The target was the SPOR domain-containing protein of Helicobacter bizzozeronii.

Target sequence: VPTPIPQNPAPKALSAPSIPKGFYLQVGVFSKTPNPHFLEQIKQYPHQVQEINGQKRYLIGPYANREQADAQIAPITEHIGKPVHVEIK

Starting nanobody, numbered sequentially: QVQLQESGGGLVQAGGSLRLSCAASGTDVSDNSMGWYRQAPGKQREWVAGIYLRGSTRYADFVKGRFTISRDNAKNTVFLQMNSLKPEDTAVYYCNRIPEGNTDDEDPWGKGTQVTVSS

Predicted complex (target, then binder):
């Protein structure tokens, strides 16, 4: 059973939070608007977007540990793409 | 070189049905995740449905059980069965491969097939 992801589905309008520490699954890096399929799939997950050098990096998470992140790899790979582990310390 | 040709669109009254086809060459539909998309005038192209390598399917929320994506590997063709059509389904429909790497790359879009649903 996957660990609960933070319950914050609404857009964050007040301020951009720092990315919470934890384990993430990076699922996409885009320098332009992501394709329509990706945009629709990512909505199913709590995620963070980092902008680095004009690219947007999409991170699913946070998870409390690597094992919990690993439990999500199969469904994410099937429907979005093979993720890369990222730890935010 | 991958080529995808959409067909099966047309004019239909609300409540009617259409079956769209996407004939592929230059790749096997069984080796790819495949998607249907649509674009109405003045709107951005949106994803409608996907069929994935392991055979699972997903649909955009607006489909609400009305459409079914499938593929016939022998004909190298992907289908979209559209039932209970509404005027808001009016759009040009496209098929394309769903990219394996989630980066800026995407395959060229075909001409699509026009679906027009009259009220």
């Amino acid at each position: 059973v996957p660990t609960p992801i933070p319950q914050n589905p609404a857009p964050k309008a007040l301020s951009a939070p720092s990315i919470p520490k934890g384990f993430y699954l990076q699922v996409g890096v885009f320098s332009k608007t992501p394709n329509p399929h990706f945009l629709e799939q990512i909505k199913q997950y709590p995620h963070q977007v980092q902008e680095i050098n004009g690219q947007k990096r999409y991170l699913i998470g946070p998870y409390a540990n690597r094992e919990q992140a690993d439990a999500q790899i199969a469904p994410i790979t099937e429907h979005i793409g093979k993720p890369v582990h990222v730890e935010i310390k | 070189q991958v080529q995808l040709q959409e067909s099966g669109g047309g004019l239909v009254q609300a409540g009617g049905s259409l079956r769209l086809s996407c004939a592929a060459s230059g790749t096997d539909v069984s080796d790819n995740s495949m998607g249907w998309y649509r674009q109405a005038p003045g709107k951005q192209r949106e994803w409608v449905a996907g069929i994935y390598l392991r055979g699972s399917t997903r649909y955009a929320d607006f489909v609400k059980g009305r459409f079914t994506i499938s593929r016939d590997n022998a004909k190298n063709t992907v289908f979209l069965q559209m039932n209970s059509l509404k005027p808001e389904d009016t759009a040009v429909y496209y098929c394309n491969r769903i990219p394996e790497g989630n980066t800026d790359d995407e395959d060229p879009w075909g001409k699509g097939t026009q679906v027009t649903v009259s009220s």

All structures and binding effects described here were inferred by computation, not observed.

## Step 1

The binder's CDR1 was mutated from D to I at position 31, where the aspartate had no steady target contact. The mutation was predicted to be beneficial and entered the parent sequence. I31 made no steady contact either, leaving the gain unexplained.

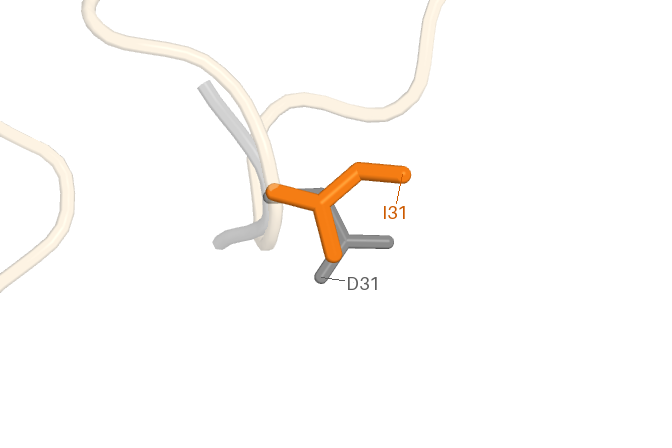
D to I at position 31, with no target residue near enough to draw; close-ups show old side chains gray, new ones orange and target residues blue. In every panel, a dashed line is a polar contact in that particular model; the text goes by what most predictions agree on, which may be fewer bonds.

## Step 2

R to H at position 58 replaced a CDR2 arginine that hydrogen-bonded to target Q41 and H79 and lay against H79. This was predicted to impair binding severely. No reliable binding mode emerged, perhaps because the shorter histidine could not bridge those residues.

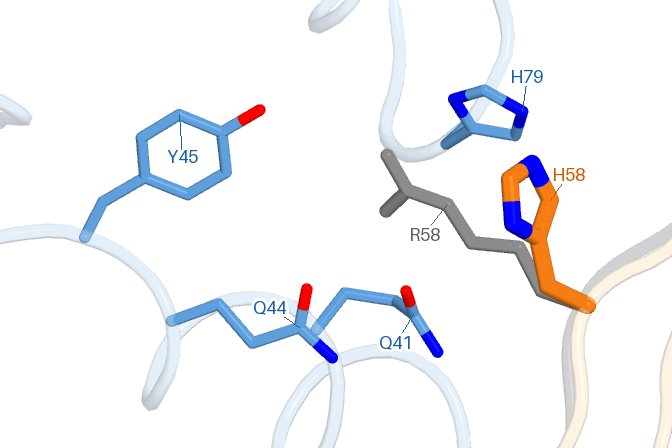
R to H at position 58, overlaid on the parent pose, with target Q41, Q44, Y45 and H79.

## Step 3

In CDR1, S to R at position 33 changed a residue with no lasting target contact. The predicted effect was neutral, and the parent was retained. R33 hydrogen-bonded to the backbone of target E78, H79 and I80, and binder P99 met target N35. However, binder N102 lost target V27, V29 and F30, which may have cancelled those gains.

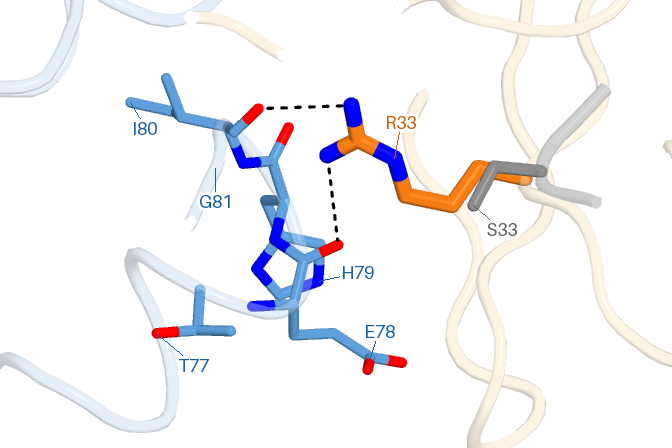
S to R at position 33, with target T77 to G81.

## Step 4

G to F at position 55 altered a CDR2 glycine that only grazed target E78. The mutation was predicted to be highly deleterious. The binder docked differently, with no steady contact from F55, suggesting that the original arrangement could not accommodate a bulky ring.

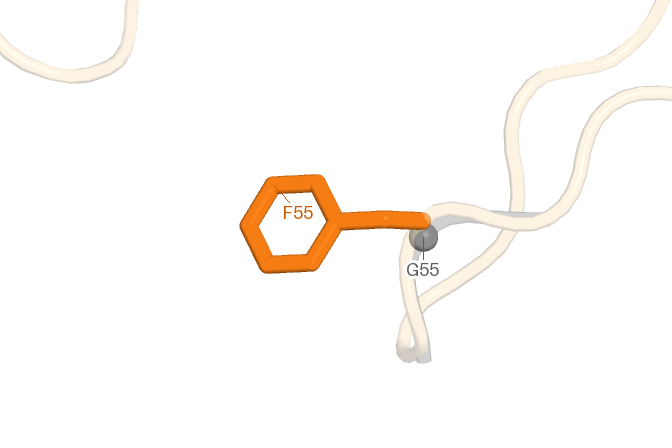
G to F at position 55, with the parent overlaid on the new pose and no target residue nearby.

## Step 5

Y to K at position 52 was combined with P to I at position 99. Y52, in CDR2, hydrogen-bonded to target H37 and packed against H37, E78 and H79; P99, in CDR3, brushed target N35. Together they were predicted to be very harmful. The complex could not be modelled convincingly, and this step could not separate the two effects.

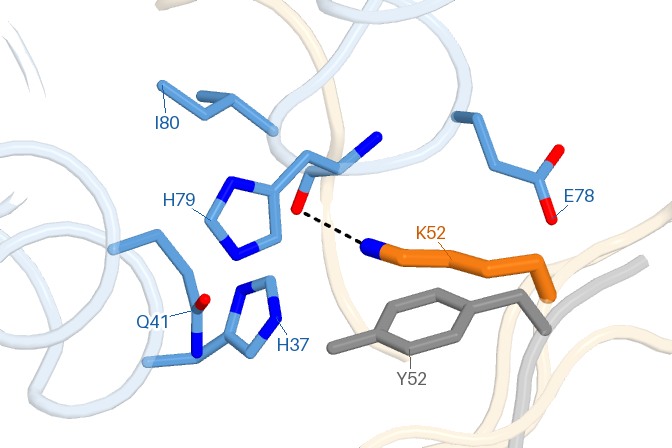
Y to K at position 52, with target H37, Q41, E78, H79 and I80.

## Step 6

I to L at position 98 changed a CDR3 residue resting against target H37. Binding was predicted to be impaired. The binder adopted another pose, in which L98 had no stable partner. Since the two residues are isomers, side-chain shape probably mattered more than hydrophobicity.

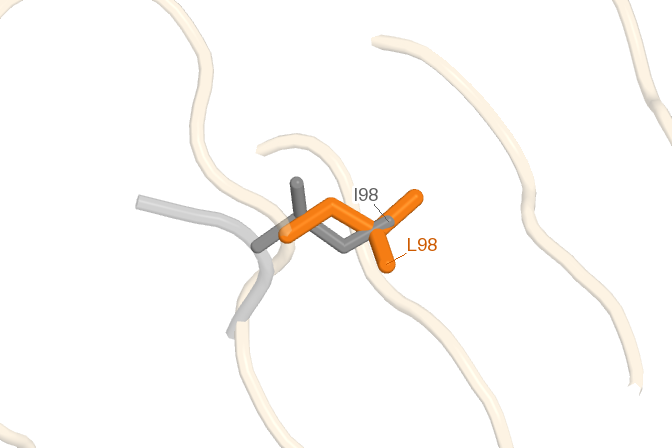
I to L at position 98, with the parent overlaid on the new pose and no target residue nearby.

## Step 7

R to F at position 58 removed the arginine linking target Q41 and H79. A strongly deleterious effect was predicted. As with histidine, no dependable pose was found; phenylalanine offers no side-chain hydrogen-bond donor to replace the guanidinium group.

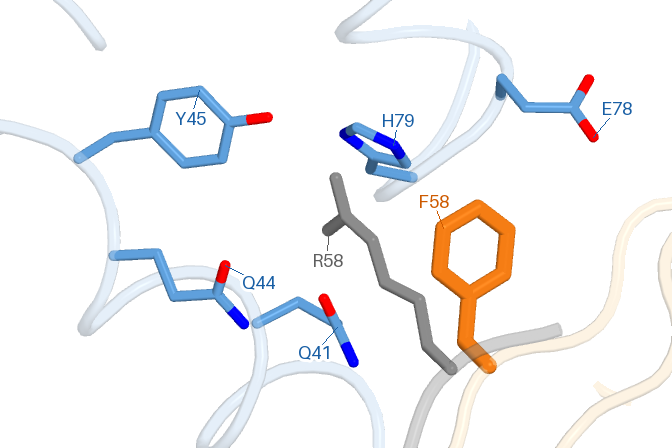
R to F at position 58, with target Q41, Q44, Y45, E78 and H79.

## Step 8

The CDR2 arginine lying against target E78 was mutated, R to S at position 54. This was predicted to be very harmful. S54 hydrogen-bonded to E78, while binder N102 gained target G28 but lost V27, V29 and F38. A small polar group apparently could not replace a long, positive side chain beside the glutamate.

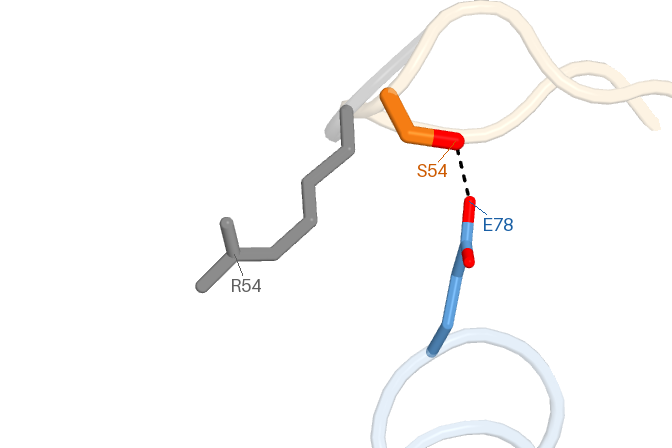
R to S at position 54, with target E78.

## Step 9

Two CDR3 mutations were paired: I to V at position 98 and N to D at position 102. I98 touched target H37. N102 hydrogen-bonded to the backbone of target V27, V29 and I80 and packed against F30 and F38. The pair was predicted to be deleterious.

V98 kept H37, whereas D102 merely lay against target G28 and V29. Binder P99 gained target N35, and binder D104 lost its bond to the target's K32 backbone. Aspartate lacks asparagine's amide donor, a plausible cause, although neither mutation was tested alone.

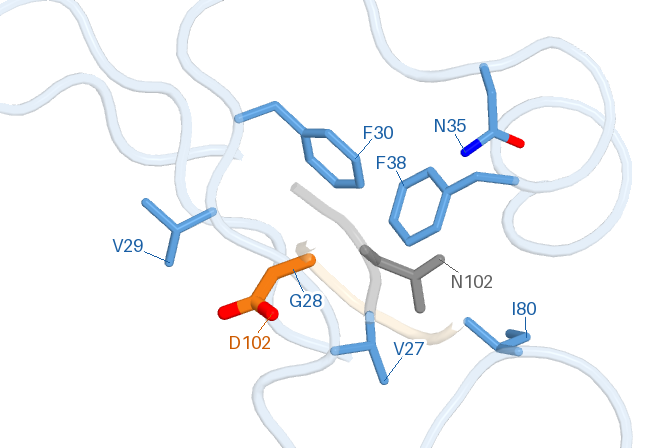
N to D at position 102, with target V27 to F30, N35, F38 and I80.

## Step 10

Y to K at position 52 was made alone, removing the ring that contacted target H37, E78 and H79. It was predicted to impair binding greatly. K52 hardly reached E78, binder Y37 lost target H37, and binder R54 and S56 lost contacts with E78. The tyrosine may therefore have helped seat the surrounding surface.

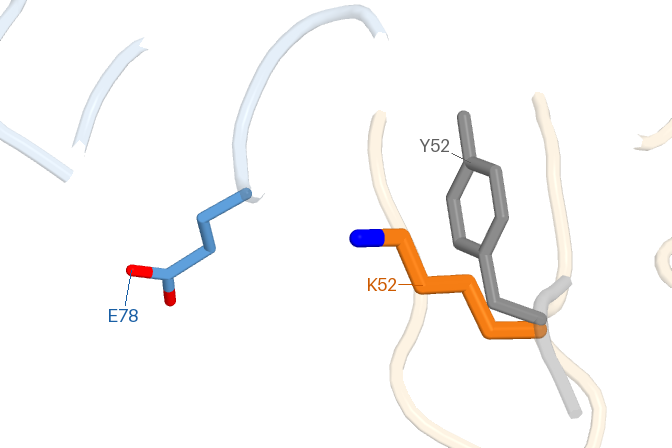
Y to K at position 52, with the parent overlaid on the new pose and target E78 drawn.

## Step 11

Y to S at position 52 exchanged the same tyrosine, hydrogen-bonded to target H37, for a smaller hydroxyl residue. The prediction was strongly deleterious. S52 bonded to target E78, but the binder shifted, and its W47, R54 and S56 lost contacts with target P36, E78 and H79, respectively. A hydroxyl without the ring seemed insufficient.

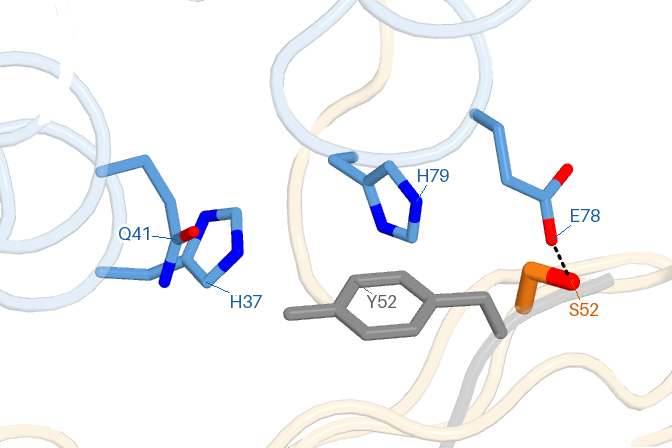
Y to S at position 52, with target H37, Q41, E78 and H79.

## Step 12

Y to W at position 52 accompanied R to Q at position 58. The original residues both touched target H79 and hydrogen-bonded to target H37 and Q41, respectively. The combination was predicted to be highly harmful. No credible complex resulted; the larger ring, the shorter uncharged side chain or both could have been responsible.

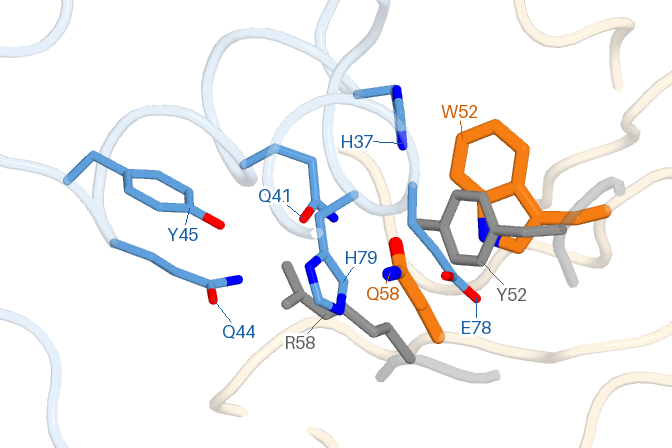
Y to W at position 52 and R to Q at position 58, with target H37, Q41, Q44, Y45, E78 and H79.

## Step 13

R to G at position 54 removed the side chain that rested on target E78. This was predicted to be harmful. The pose changed and G54 had no steady contact, consistent with a role for arginine's length or charge, as in step 8.

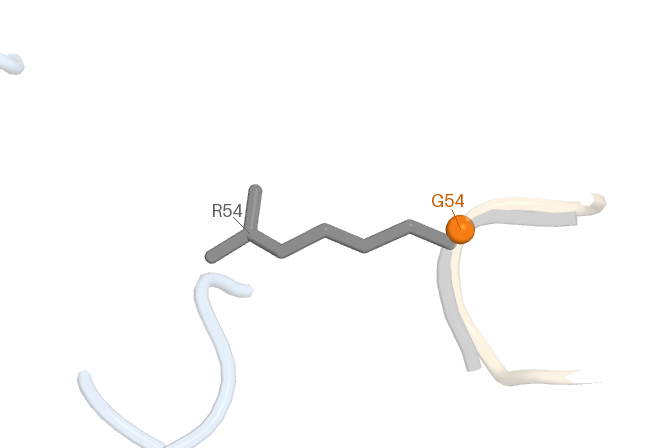
R to G at position 54, with the parent overlaid on the new pose and no target residue nearby.

## Step 14

In CDR3, G to R at position 101 replaced a residue without a persistent target contact. The mutation was predicted to improve binding and joined I31 in the parent sequence. R101 had no steady partner, but neighbouring E100 formed a backbone-to-backbone hydrogen bond with target K82. Replacing the flexible glycine may have favored a loop shape suited to that bond.

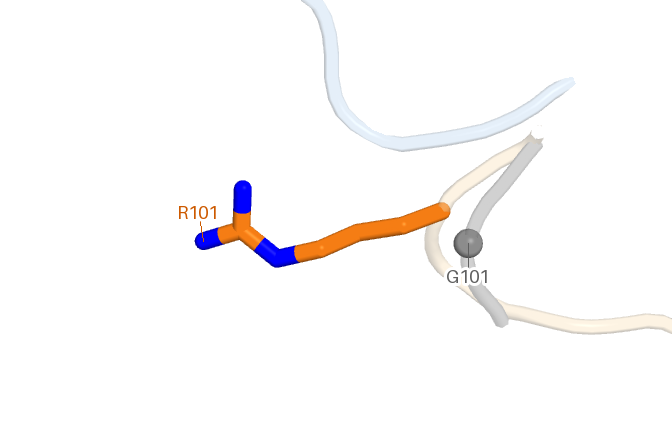
G to R at position 101, with no target residue near enough to draw.

## Step 15

D to E at position 104 lengthened a CDR3 residue that packed against target F30, S31 and K32, hydrogen-bonding to S31 and to the backbone of S31 and K32. It was predicted to be highly deleterious. E104 preserved these contacts, but binder E100 and N102 lost their backbone pairing with target K82 and V29, and binder D61 approached the like-charged target E40. The extra methylene probably displaced the loop.

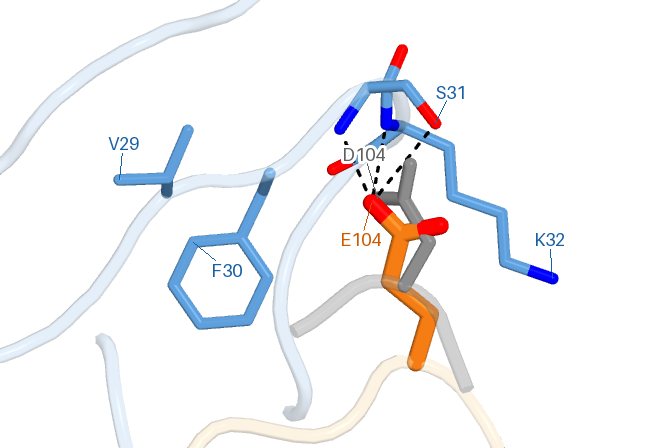
D to E at position 104, with target V29 to K32.

## Step 16

S to R at position 33 was combined with D to Y at position 105, in CDR3. S33 now skimmed target E78, while D105 had no steady contact. The pair was predicted to be helpful, and both entered the parent sequence.

R33 packed against target E78 and hydrogen-bonded to the backbone of T77, E78 and I80, at a helix end where exposed carbonyls would suit arginine. Y105 made no steady contact. Binder L53 gained a backbone bond to E78, while S56 lost its bond there. Binder E100 settled against target K82, although R101 came near that like charge. Because R33 had been neutral in step 3, the gain may have depended on R101, Y105 or both.

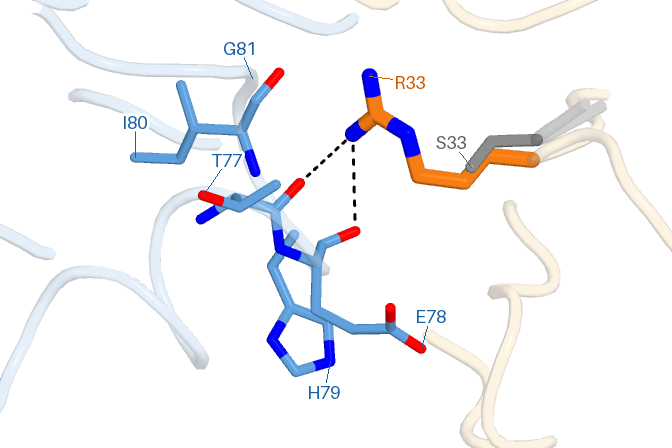
S to R at position 33, with target T77 to G81.

## Step 17

R to S at position 33 and R to G at position 101 restored two starting residues. R33 had bonded to the backbone of target T77, E78 and I80, and R101 had sat near target K82. The reversion was predicted to impair binding severely.

S33 only grazed E78, and G101 had no steady contact. Binder L53 lost E78 and E100 lost K82, although Y52 regained packing with target H37 and S56 its bond to E78. At least one arginine thus seemed important, even with Y105 present.

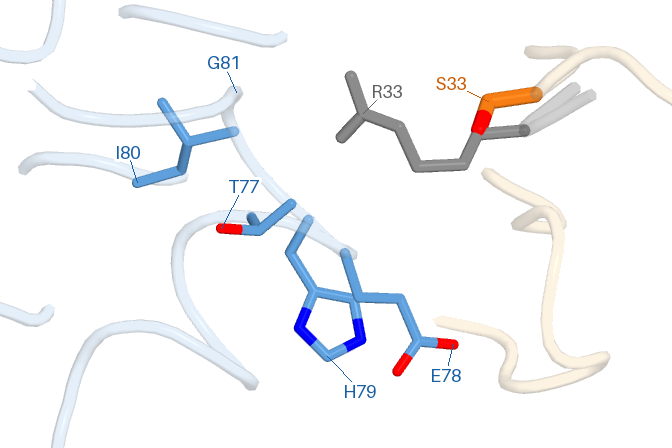
R to S at position 33, with target T77 to G81.

## Step 18

G to S at position 55 changed the glycine lightly touching target E78. The mutation was predicted to be harmless but brought no gain, so the parent was kept. S55 made no steady contact. Compared with step 4, this suggested room for a small side chain but not a large one.

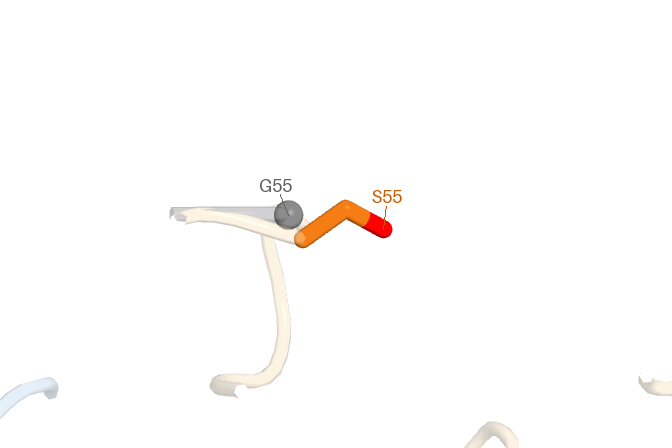
G to S at position 55, with no target residue near enough to draw.

## Final design and target preferences

The best design, from step 16, carried I31, R33, R101 and Y105. It was predicted to bind far better than the starting nanobody, through a confidently modelled interface.

Final sequence: QVQLQESGGGLVQAGGSLRLSCAASGTDVSINRMGWYRQAPGKQREWVAGIYLRGSTRYADFVKGRFTISRDNAKNTVFLQMNSLKPEDTAVYYCNRIPERNTDYEDPWGKGTQVTVSS

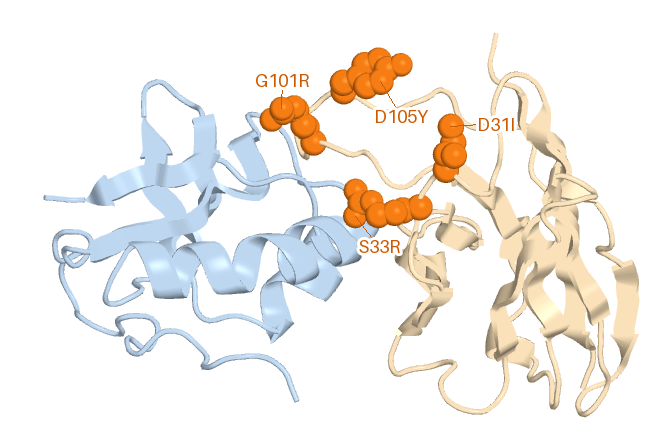
The final complex, with the target pale blue, the binder pale orange and side chains differing from the start as orange spheres.

On the target's helices, the predictions favored binder Y52 against H37, E78 and H79, a long hydrogen-bond donor, R58, bridging Q41 and H79, and R54 beside E78. Beta-branched I98 and the binder's framework aromatics Y37 and W47 covered target H37, with the aromatics also contacting P36. Binder R33, alongside R101 and Y105, was favored against the target backbone around T77 to I80.

Along the target's V27 to K32 stretch, the predictions favored precise spacing in CDR3: an amide at position 102, a short acid at 104, and a non-glycine residue, here arginine, at 101, with E100 pairing with the target's K82 backbone. They disfavored the tested replacements of binder Y52, R54 and R58, bulk at position 55, and even the conservative L98 and E104. A new local hydrogen bond was not enough when established contacts elsewhere were lost.